# A minibinder for the aspartate carbamoyltransferase regulatory chain

An isoleucine on an exposed strand edge marks this site on the regulatory chain of Methanopyrus aspartate carbamoyltransferase, offering both a hydrophobic side chain and backbone groups for pairing. The starting design, a 72-residue minibinder, laid one strand along that edge and a helix across the neighboring surface. All structures and changes in binding described here came from computer prediction, and none were measured.

Target sequence: MIVALKVKRIEMGTVLDHLPPGTAPQIMRILDIDPTETTLLVAINVESSKMGRKDILKIEGKILSEEEANKVALVAPNATVNIVRDYSVAEKFQVKPPERVEGFLRCPNPNCITNDEREPVDTVFVRESKKPLEYRCRYCERTVREDQIRELIRPS

Starting binder: RKMTEEEEDEFEMREIFRLALRVISQLFFSLKDWIVIIEMQKDDNGRYYAIIEMTNMDDPDDVKEIIVRLDQ

Modelled complex:
């Protein structure tokens, strides 16, 4: 009897590499994943020649669009996206922070119209800077920095 | 408006997935060099549950399994 332990190759999916350690769970919430049609694999806090330590997220059964992948940049601005088709990496690219973010982030200004419980307007943030990564609320002009963004992502 | 059976199933599935992600988030705080696999399943009664399988990369015999269910 031969027992072979082999990691099953996937026919189709997305691998997110170079994620800061601890960010994979939030990234899974950001993405609109159907958990009945996908299998998720996370390598937690593993060695990285590029970053020292990283998370890796493998999404079997879903090919991320560039737009979906760029939402990842809000949490993991240096992430690498690998698109897998036919059991091999078909495409590889870096995420890019979106220029405009609608409805995804909460505005930290309690006086912003987007925080009015009576008639909430969806937030709109526009990228003010790439390095350092900064966004500005379209309504109240409050700026948010990269280190604040994770806490402002709306729960889904 | 009454939720349909399909809407109730999707709500249950999404809640279990959210709970599974919360469990993993708490574990991420203290874990290093682990592989975690998350799968959604249905039992014989049609109820969703999640399996979180965790394997230590430094000790393949160190395997843990967490089952996430909604308490009824």
């Amino acid at each position: 009897m031969i027992v072979a332990l082999k990691v099953k190759r996937i026919e189709m999916g997305t691998v997110l590499d170079h994620l800061p350690p601890g960010t994979a769970p939030q990234i899974m919430r950001i993405l609109d994943i159907d958990p009945t049609e996908t299998t998720l694999l996370v390598a937690i806090n593993v060695e990285s020649s590029k970053m020292g330590r990283k998370d890796i997220l493998k999404i079997e059964g879903k090919i991320l669009s560039e737009e979906e992948a760029n939402k990842v940049a809000l949490v993991a601005p240096n992430a690498t996206v690998n698109i897998v088709r036919d059991y091999s990496v078909a495409e590889k690219f870096q995420v890019k922070p979106p220029e405009r973010v609608e409805g995804f982030l909460r505005c930290p200004n309690p006086n912003c119209i987007t925080n009015d419980e009576r008639e909430p307007v969806d937030t709109v943030f526009v990228r003010e800077s790439k390095k350092p990564l900064e966004y500005r609320c379209r309504y109240c002009e409050r700026t948010v920095r990269e280190d604040q963004i994770r806490e402002l992502i709306r729960p889904s | 408006r009454k939720m349909t059976e399909e809407e109730e199933d999707e709500f249950e599935m999404r809640e279990i997935f959210r709970l599974a992600l919360r469990v993993i988030s708490q574990l991420f705080f203290s874990l290093k060099d682990w592989i975690v696999i998350i799968e959604m399943q249905k039992d014989d009664n049609g109820r969703y549950y999640a399996i979180i399988e965790m394997t230590n990369m430094d000790d393949p015999d160190d395997v843990k399994e967490i089952i996430v269910r909604l308490d009824q």

Each step mutated the baseline, the best design up to that point, and was compared with it. Mutations always refer to the binder.

## The helix beside the target's proline loop

Step 1, M13A in the binder's first helix, was computed to be favorable. The methionine had rested against target P35 and T36, which alanine only grazed, while binder R14 gained contact with P35. The long side chain was apparently unnecessary, and trimming it may have let the helix settle against this loop. M13A entered the baseline.

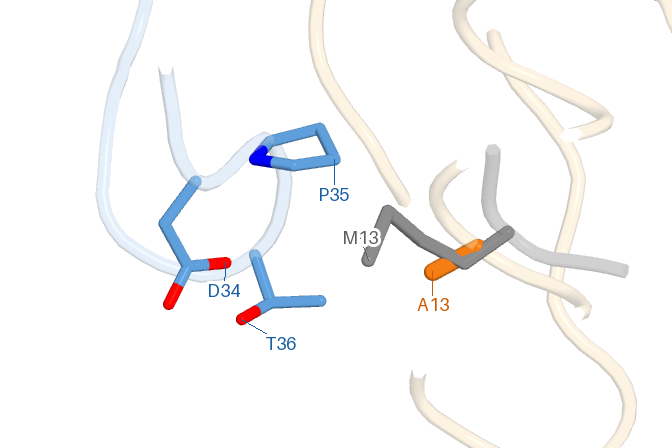
M13A beside target D34, P35 and T36, with the old side chain in gray, the new one in orange and target residues in blue. In every panel, a dashed line is a polar contact in that particular model; the text follows the consensus of the predictions, so the two can differ.

In step 2, F17L, one turn along the helix, lowered predicted affinity. Phenylalanine had spanned target I33, P35 and L40, but leucine did not reach I33. Farther along, binder L21 lost target R29, and binder F28 traded target P25 and V42 for P21 and N45. A broad ring probably filled this hydrophobic patch better and steadied the helix, so F17 stayed.

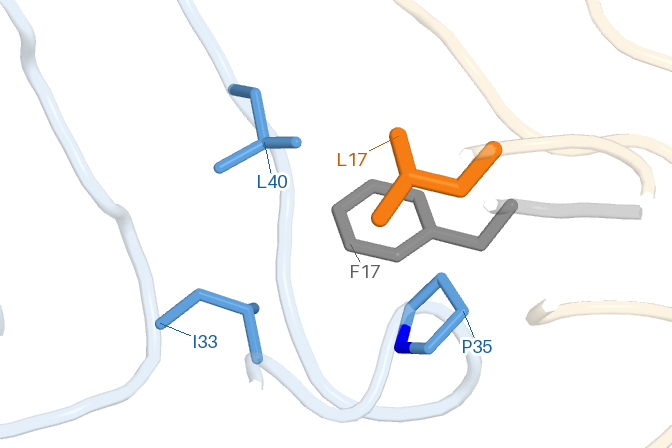
F17L with target I33, P35 and L40.

## The connecting loop and the strands

Step 3 combined K32P, in the loop leading into the first strand, with Y48W in the second strand, and scored below the baseline. The lysine had touched target N45 and R53, whereas proline met only N45. Tryptophan lay against target T36 as tyrosine had. Binder L31 and W34 also lost side-chain contact with target I44, the strand-edge isoleucine. The loop may have shifted, but the two effects could not be separated, and neither mutation was kept.

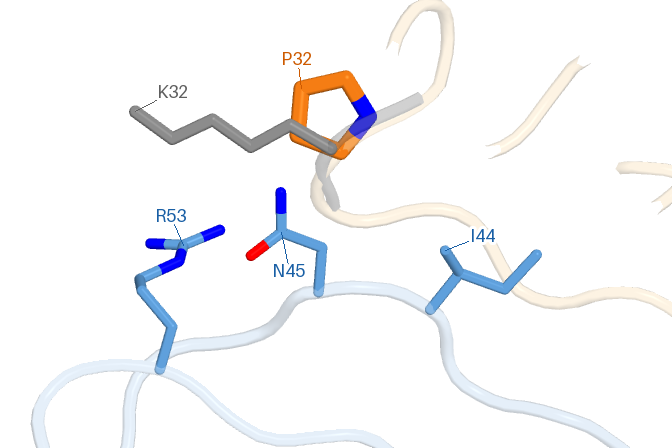
K32P near target I44, N45 and R53.

I35A, in the first strand, was predicted to be tolerated in step 4, with essentially no change. Isoleucine had covered target L41 and A43, while alanine just brushed V42. That hydrophobic contact seemed to contribute little, perhaps because backbone pairing held the strand in place. With nothing gained, I35 remained.

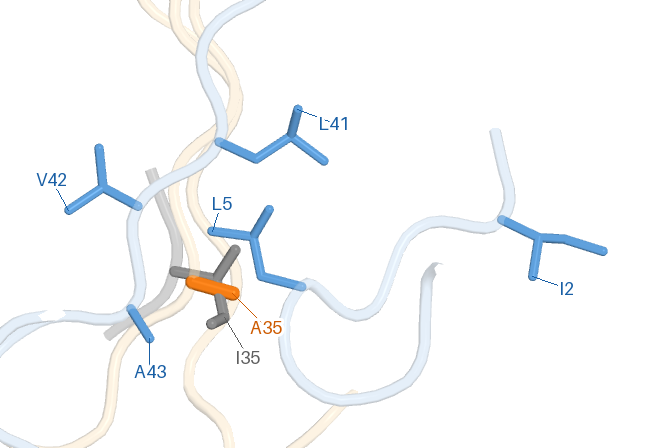
I35A facing target L41, V42 and A43.

Step 5 tried K32L in the loop, and predicted affinity fell sharply. Leucine kept the contact with target N45 and removed a positive charge from beside target R53, which might have been expected to help. However, it no longer touched R53, and binder F17, F28 and W34 lost target I33, V42 and I44, respectively. A flexible, polar residue may have suited this loop better than a hydrophobic one, despite the like charges. The lysine was retained.

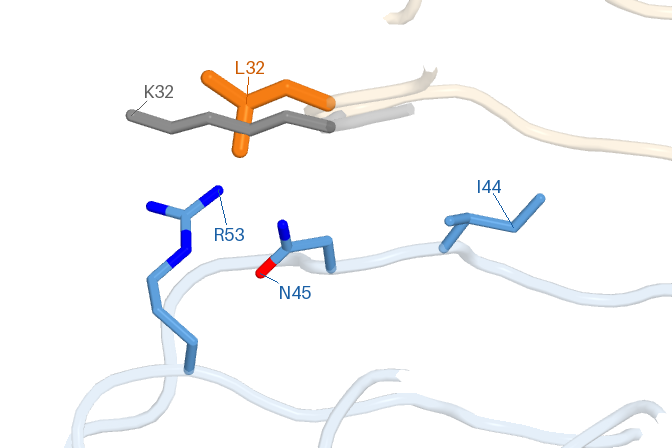
K32L near target I44, N45 and R53.

## The helix against the target's helix and strand edge

Step 6 introduced L21H and F28Y, both in the first helix, and scored above the baseline. Histidine preserved leucine's contacts with target M28 and R29, and added contact with P25, including a hydrogen bond to its backbone. Phenylalanine had sat among target P25, V42 and I44. Tyrosine stayed against P25 and I44 and formed hydrogen bonds to target D55 and the backbone of G22.

A ring tipped with a hydroxyl seemed well matched to a hydrophobic hollow with polar groups at its rim, although this step could not divide the credit. Both mutations were carried forward, despite the loss of some nearby contacts, including a backbone hydrogen bond from binder D33 to target N45.

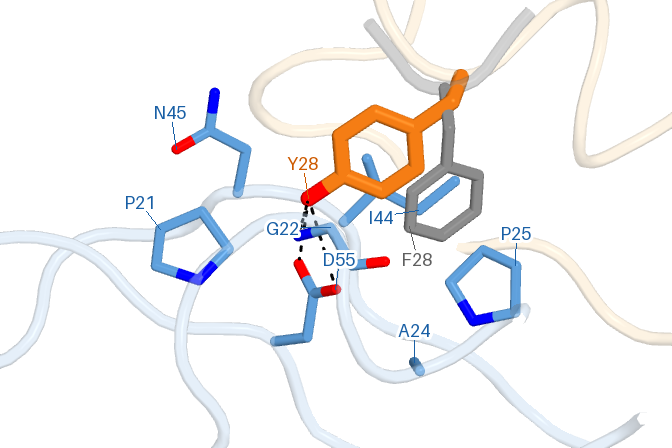
F28Y among target G22, P25, I44 and D55.

## The start of the paired strand

D33S, at the start of the first strand, was computed to be unfavorable in step 7. Aspartate had paired with the backbone of target I44 and made a salt bridge to target R53. Serine formed hydrogen bonds to R53 and the target N45 backbone instead, and binder Y28 lost its bond to target G22. These neutral interactions probably could not replace the charge pair and the original backbone pairing. D33 stayed.

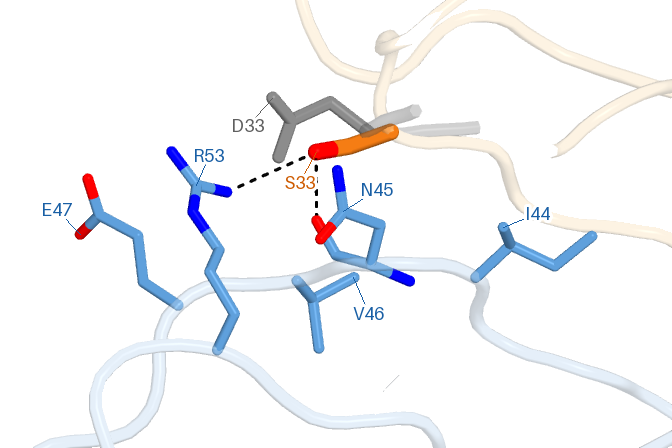
D33S with target I44, N45 and R53.

At the next strand position, W34I scored below the baseline in step 8 and was dropped. Both residues made the same backbone pairing with target I44, so the direct contacts did not explain the result. Binder H21 lost its packing against target P25, and binder Y28 its bond to target G22. The tryptophan may have helped position the helix from within the binder.

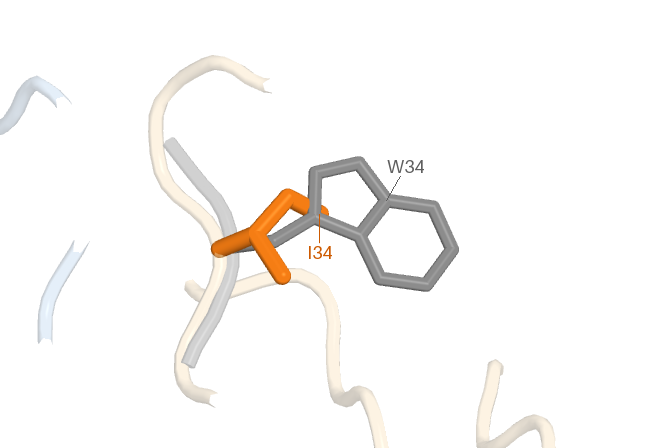
W34I, with no target residue close enough to be drawn.

## Helix positions and the rim of the interface

Step 9 paired A13K with Y28E in the first helix, and was predicted to be severely damaging. Alanine had skimmed target P35 and T36, and tyrosine had filled the hollow by target P25 and I44. The variant could not be placed reliably on the target, leaving its contacts unknown. Glutamate would plausibly be repelled by target D55, and lysine restored bulk where trimming had helped, but either could have been responsible. Both were discarded.

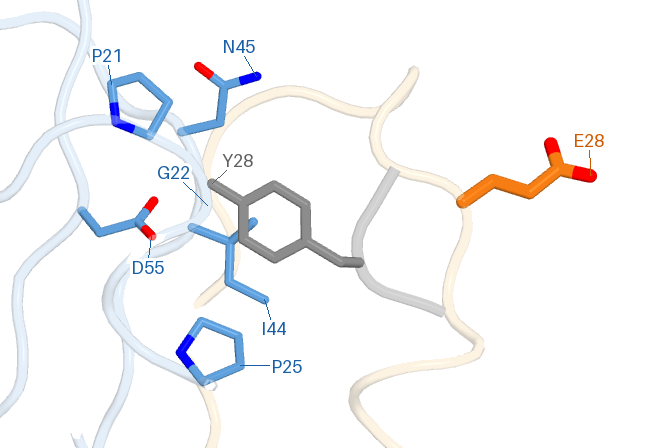
Y28E, laid onto the earlier design's pose, with target G22, P25, I44 and D55.

In step 10, E39K in the first strand left predicted affinity about level and was not adopted. Glutamate and lysine each made only glancing contact with target T39. Neither had a charged partner on the target, which probably explains why reversing the charge mattered so little.

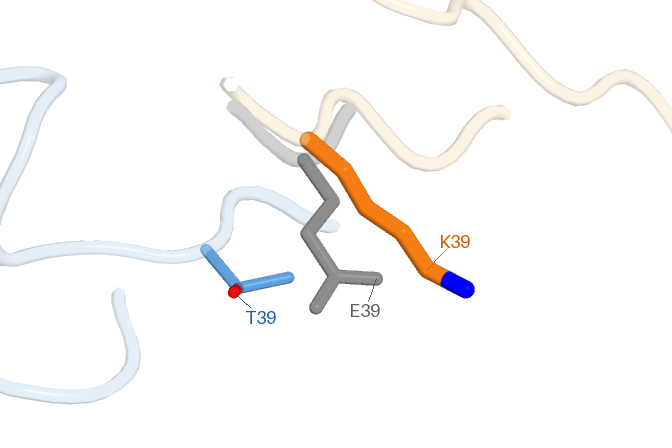
E39K beside target T39.

## The turn facing the target's arginine

Step 11 made K32P alone in the loop, and it scored far below the baseline. Lysine had lain against target N45, close to R53, while the proline variant yielded no trustworthy binding arrangement. Proline restricts the backbone and may have distorted the entry into the paired strand. As with leucine, removing the like charge brought no net benefit, and K32 stayed.

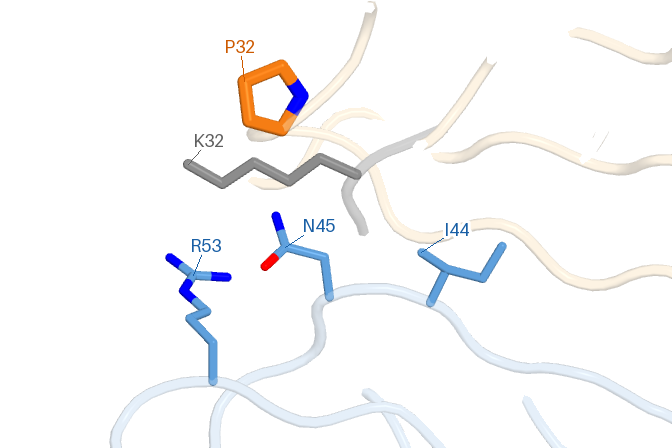
K32P with target I44, N45 and R53.

D33Y in the first strand and T55E in the second were together computed to be strongly unfavorable in step 12. Tyrosine kept the backbone pairing with target I44, lay against target N45 and R53, and replaced the R53 salt bridge with a hydrogen bond. Glutamate formed a salt bridge to target K6, where threonine had made no lasting contact, while binder V36 lost target I44. The result was consistent with a need for aspartate at position 33, as D33S had suggested, though T55E may have contributed. Neither was kept.

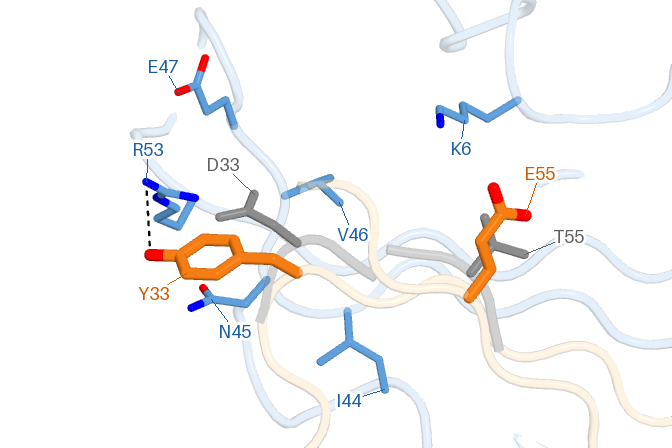
D33Y and T55E with target K6, I44, N45 and R53.

## Side chains across the helix and sheet

Step 13 combined H21V in the first helix with I38L in the first strand, and predicted affinity was higher. Valine gave up histidine's hydrogen bond but still touched target P25, M28 and R29. Leucine, like isoleucine, paired with the backbone of target L40 and rested against its side chain. Binder S25 gained a hydrogen bond to target R29, and binder Y28 reached target N45. Subtle repacking may have seated the helix better, though neither mutation was tested alone. Both joined the baseline.

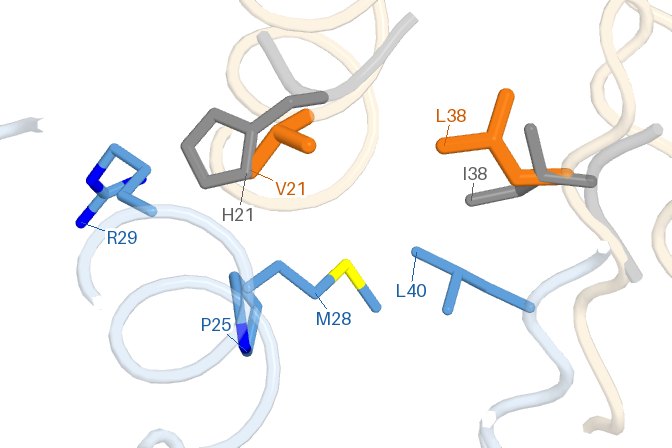
H21V and I38L with target P25, M28, R29 and L40.

I37R, in the first strand, made no appreciable difference to predicted affinity in step 14. Isoleucine had contacted target L41, whereas arginine leaned toward target T39, and binder I35 lost target A43. As with I35A, side-chain packing on this face of the strand appeared dispensable. The baseline kept I37.

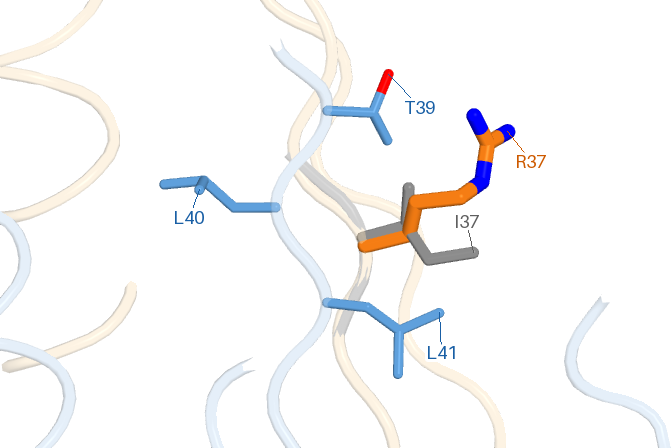
I37R near target T39, L40 and L41.

## The aromatic contacts

Step 15, Y28D near the end of the first helix, was predicted to be highly damaging. Tyrosine had touched target P21, G22, P25, I44, N45 and D55, but aspartate held no stable contact. Binder L31 and K32 also came away from target I44 and N45. A short acid presumably left the hollow empty and brought negative charge toward target D55, in line with the earlier glutamate variant. Y28 stayed.

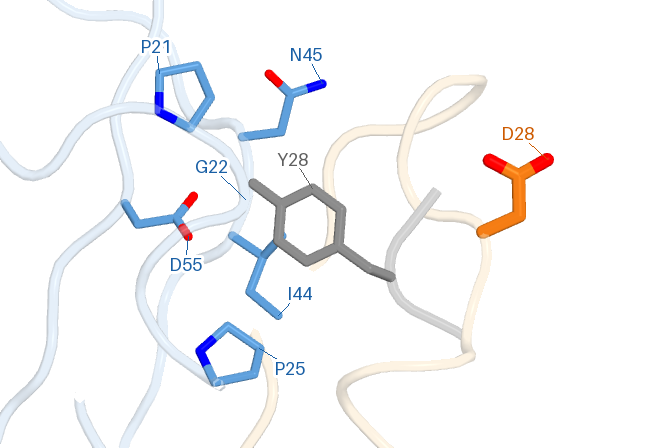
Y28D with target P21, G22, P25, I44, N45 and D55.

In step 16, Y48Q in the second strand scored about even with the baseline and was not taken up. Tyrosine had leaned on target T36, which glutamine scarcely reached. This peripheral contact apparently did not require a ring.

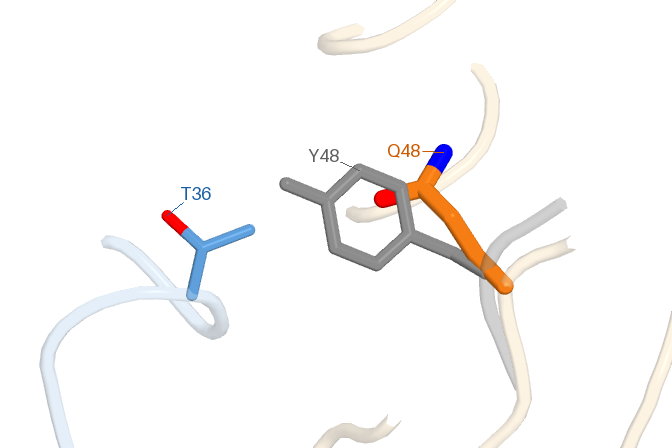
Y48Q beside target T36.

Step 17 made the helix mutation Y28F, and predicted affinity was lower. Phenylalanine still occupied the hollow, touching target G22, A24, P25, V42, I44 and D55, but could not form the hydrogen bonds to G22 and D55. Because only the hydroxyl had been removed, the result suggested that those bonds added to what the ring provided. Tyrosine was retained.

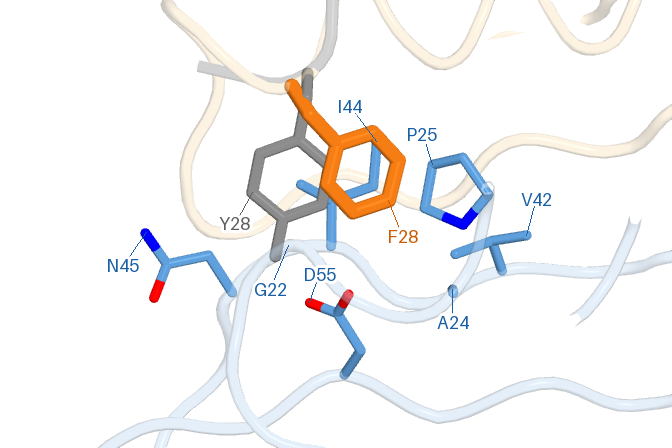
Y28F among target G22, A24, P25, V42, I44 and D55.

## The complex as a whole

The best design came from step 13 and differed from the start by M13A, L21V, F28Y and I38L. Its predicted affinity was far higher than that of the starting binder, and its interface was modelled with confidence.

Final binder: RKMTEEEEDEFEAREIFRLAVRVISQLYFSLKDWIVILEMQKDDNGRYYAIIEMTNMDDPDDVKEIIVRLDQ

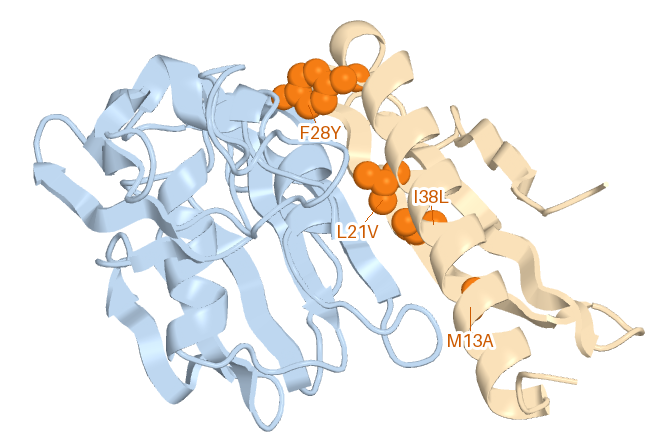
The final complex, with the target in pale blue, the binder in pale orange and the side chains that differ from the start as orange spheres.

## What the target wants from a binder

The predictions favored a binder strand paired with the backbone of target L40, V42 and I44, beside a helix presenting two aromatic side chains. Binder position 28 did best with tyrosine, its ring against target P25 and I44 and its hydroxyl reaching G22 and D55. Position 17 preferred phenylalanine to leucine over target I33, P35 and L40. At the start of the strand, the predictions favored aspartate at 33 opposite target R53, flanked by lysine at 32 and tryptophan at 34.

A small alanine suited binder position 13, while valine at 21 and leucine at 38 were favored as a pair. Binder R14 made a salt bridge to target D32 but was never varied. Positions 35, 37, 39 and 48 each tolerated a very different side chain. The computed results argued against acids at 28, proline or leucine at 32, loss of the charge at 33, and swapping the ring at 17 or 34 for a smaller aliphatic side chain.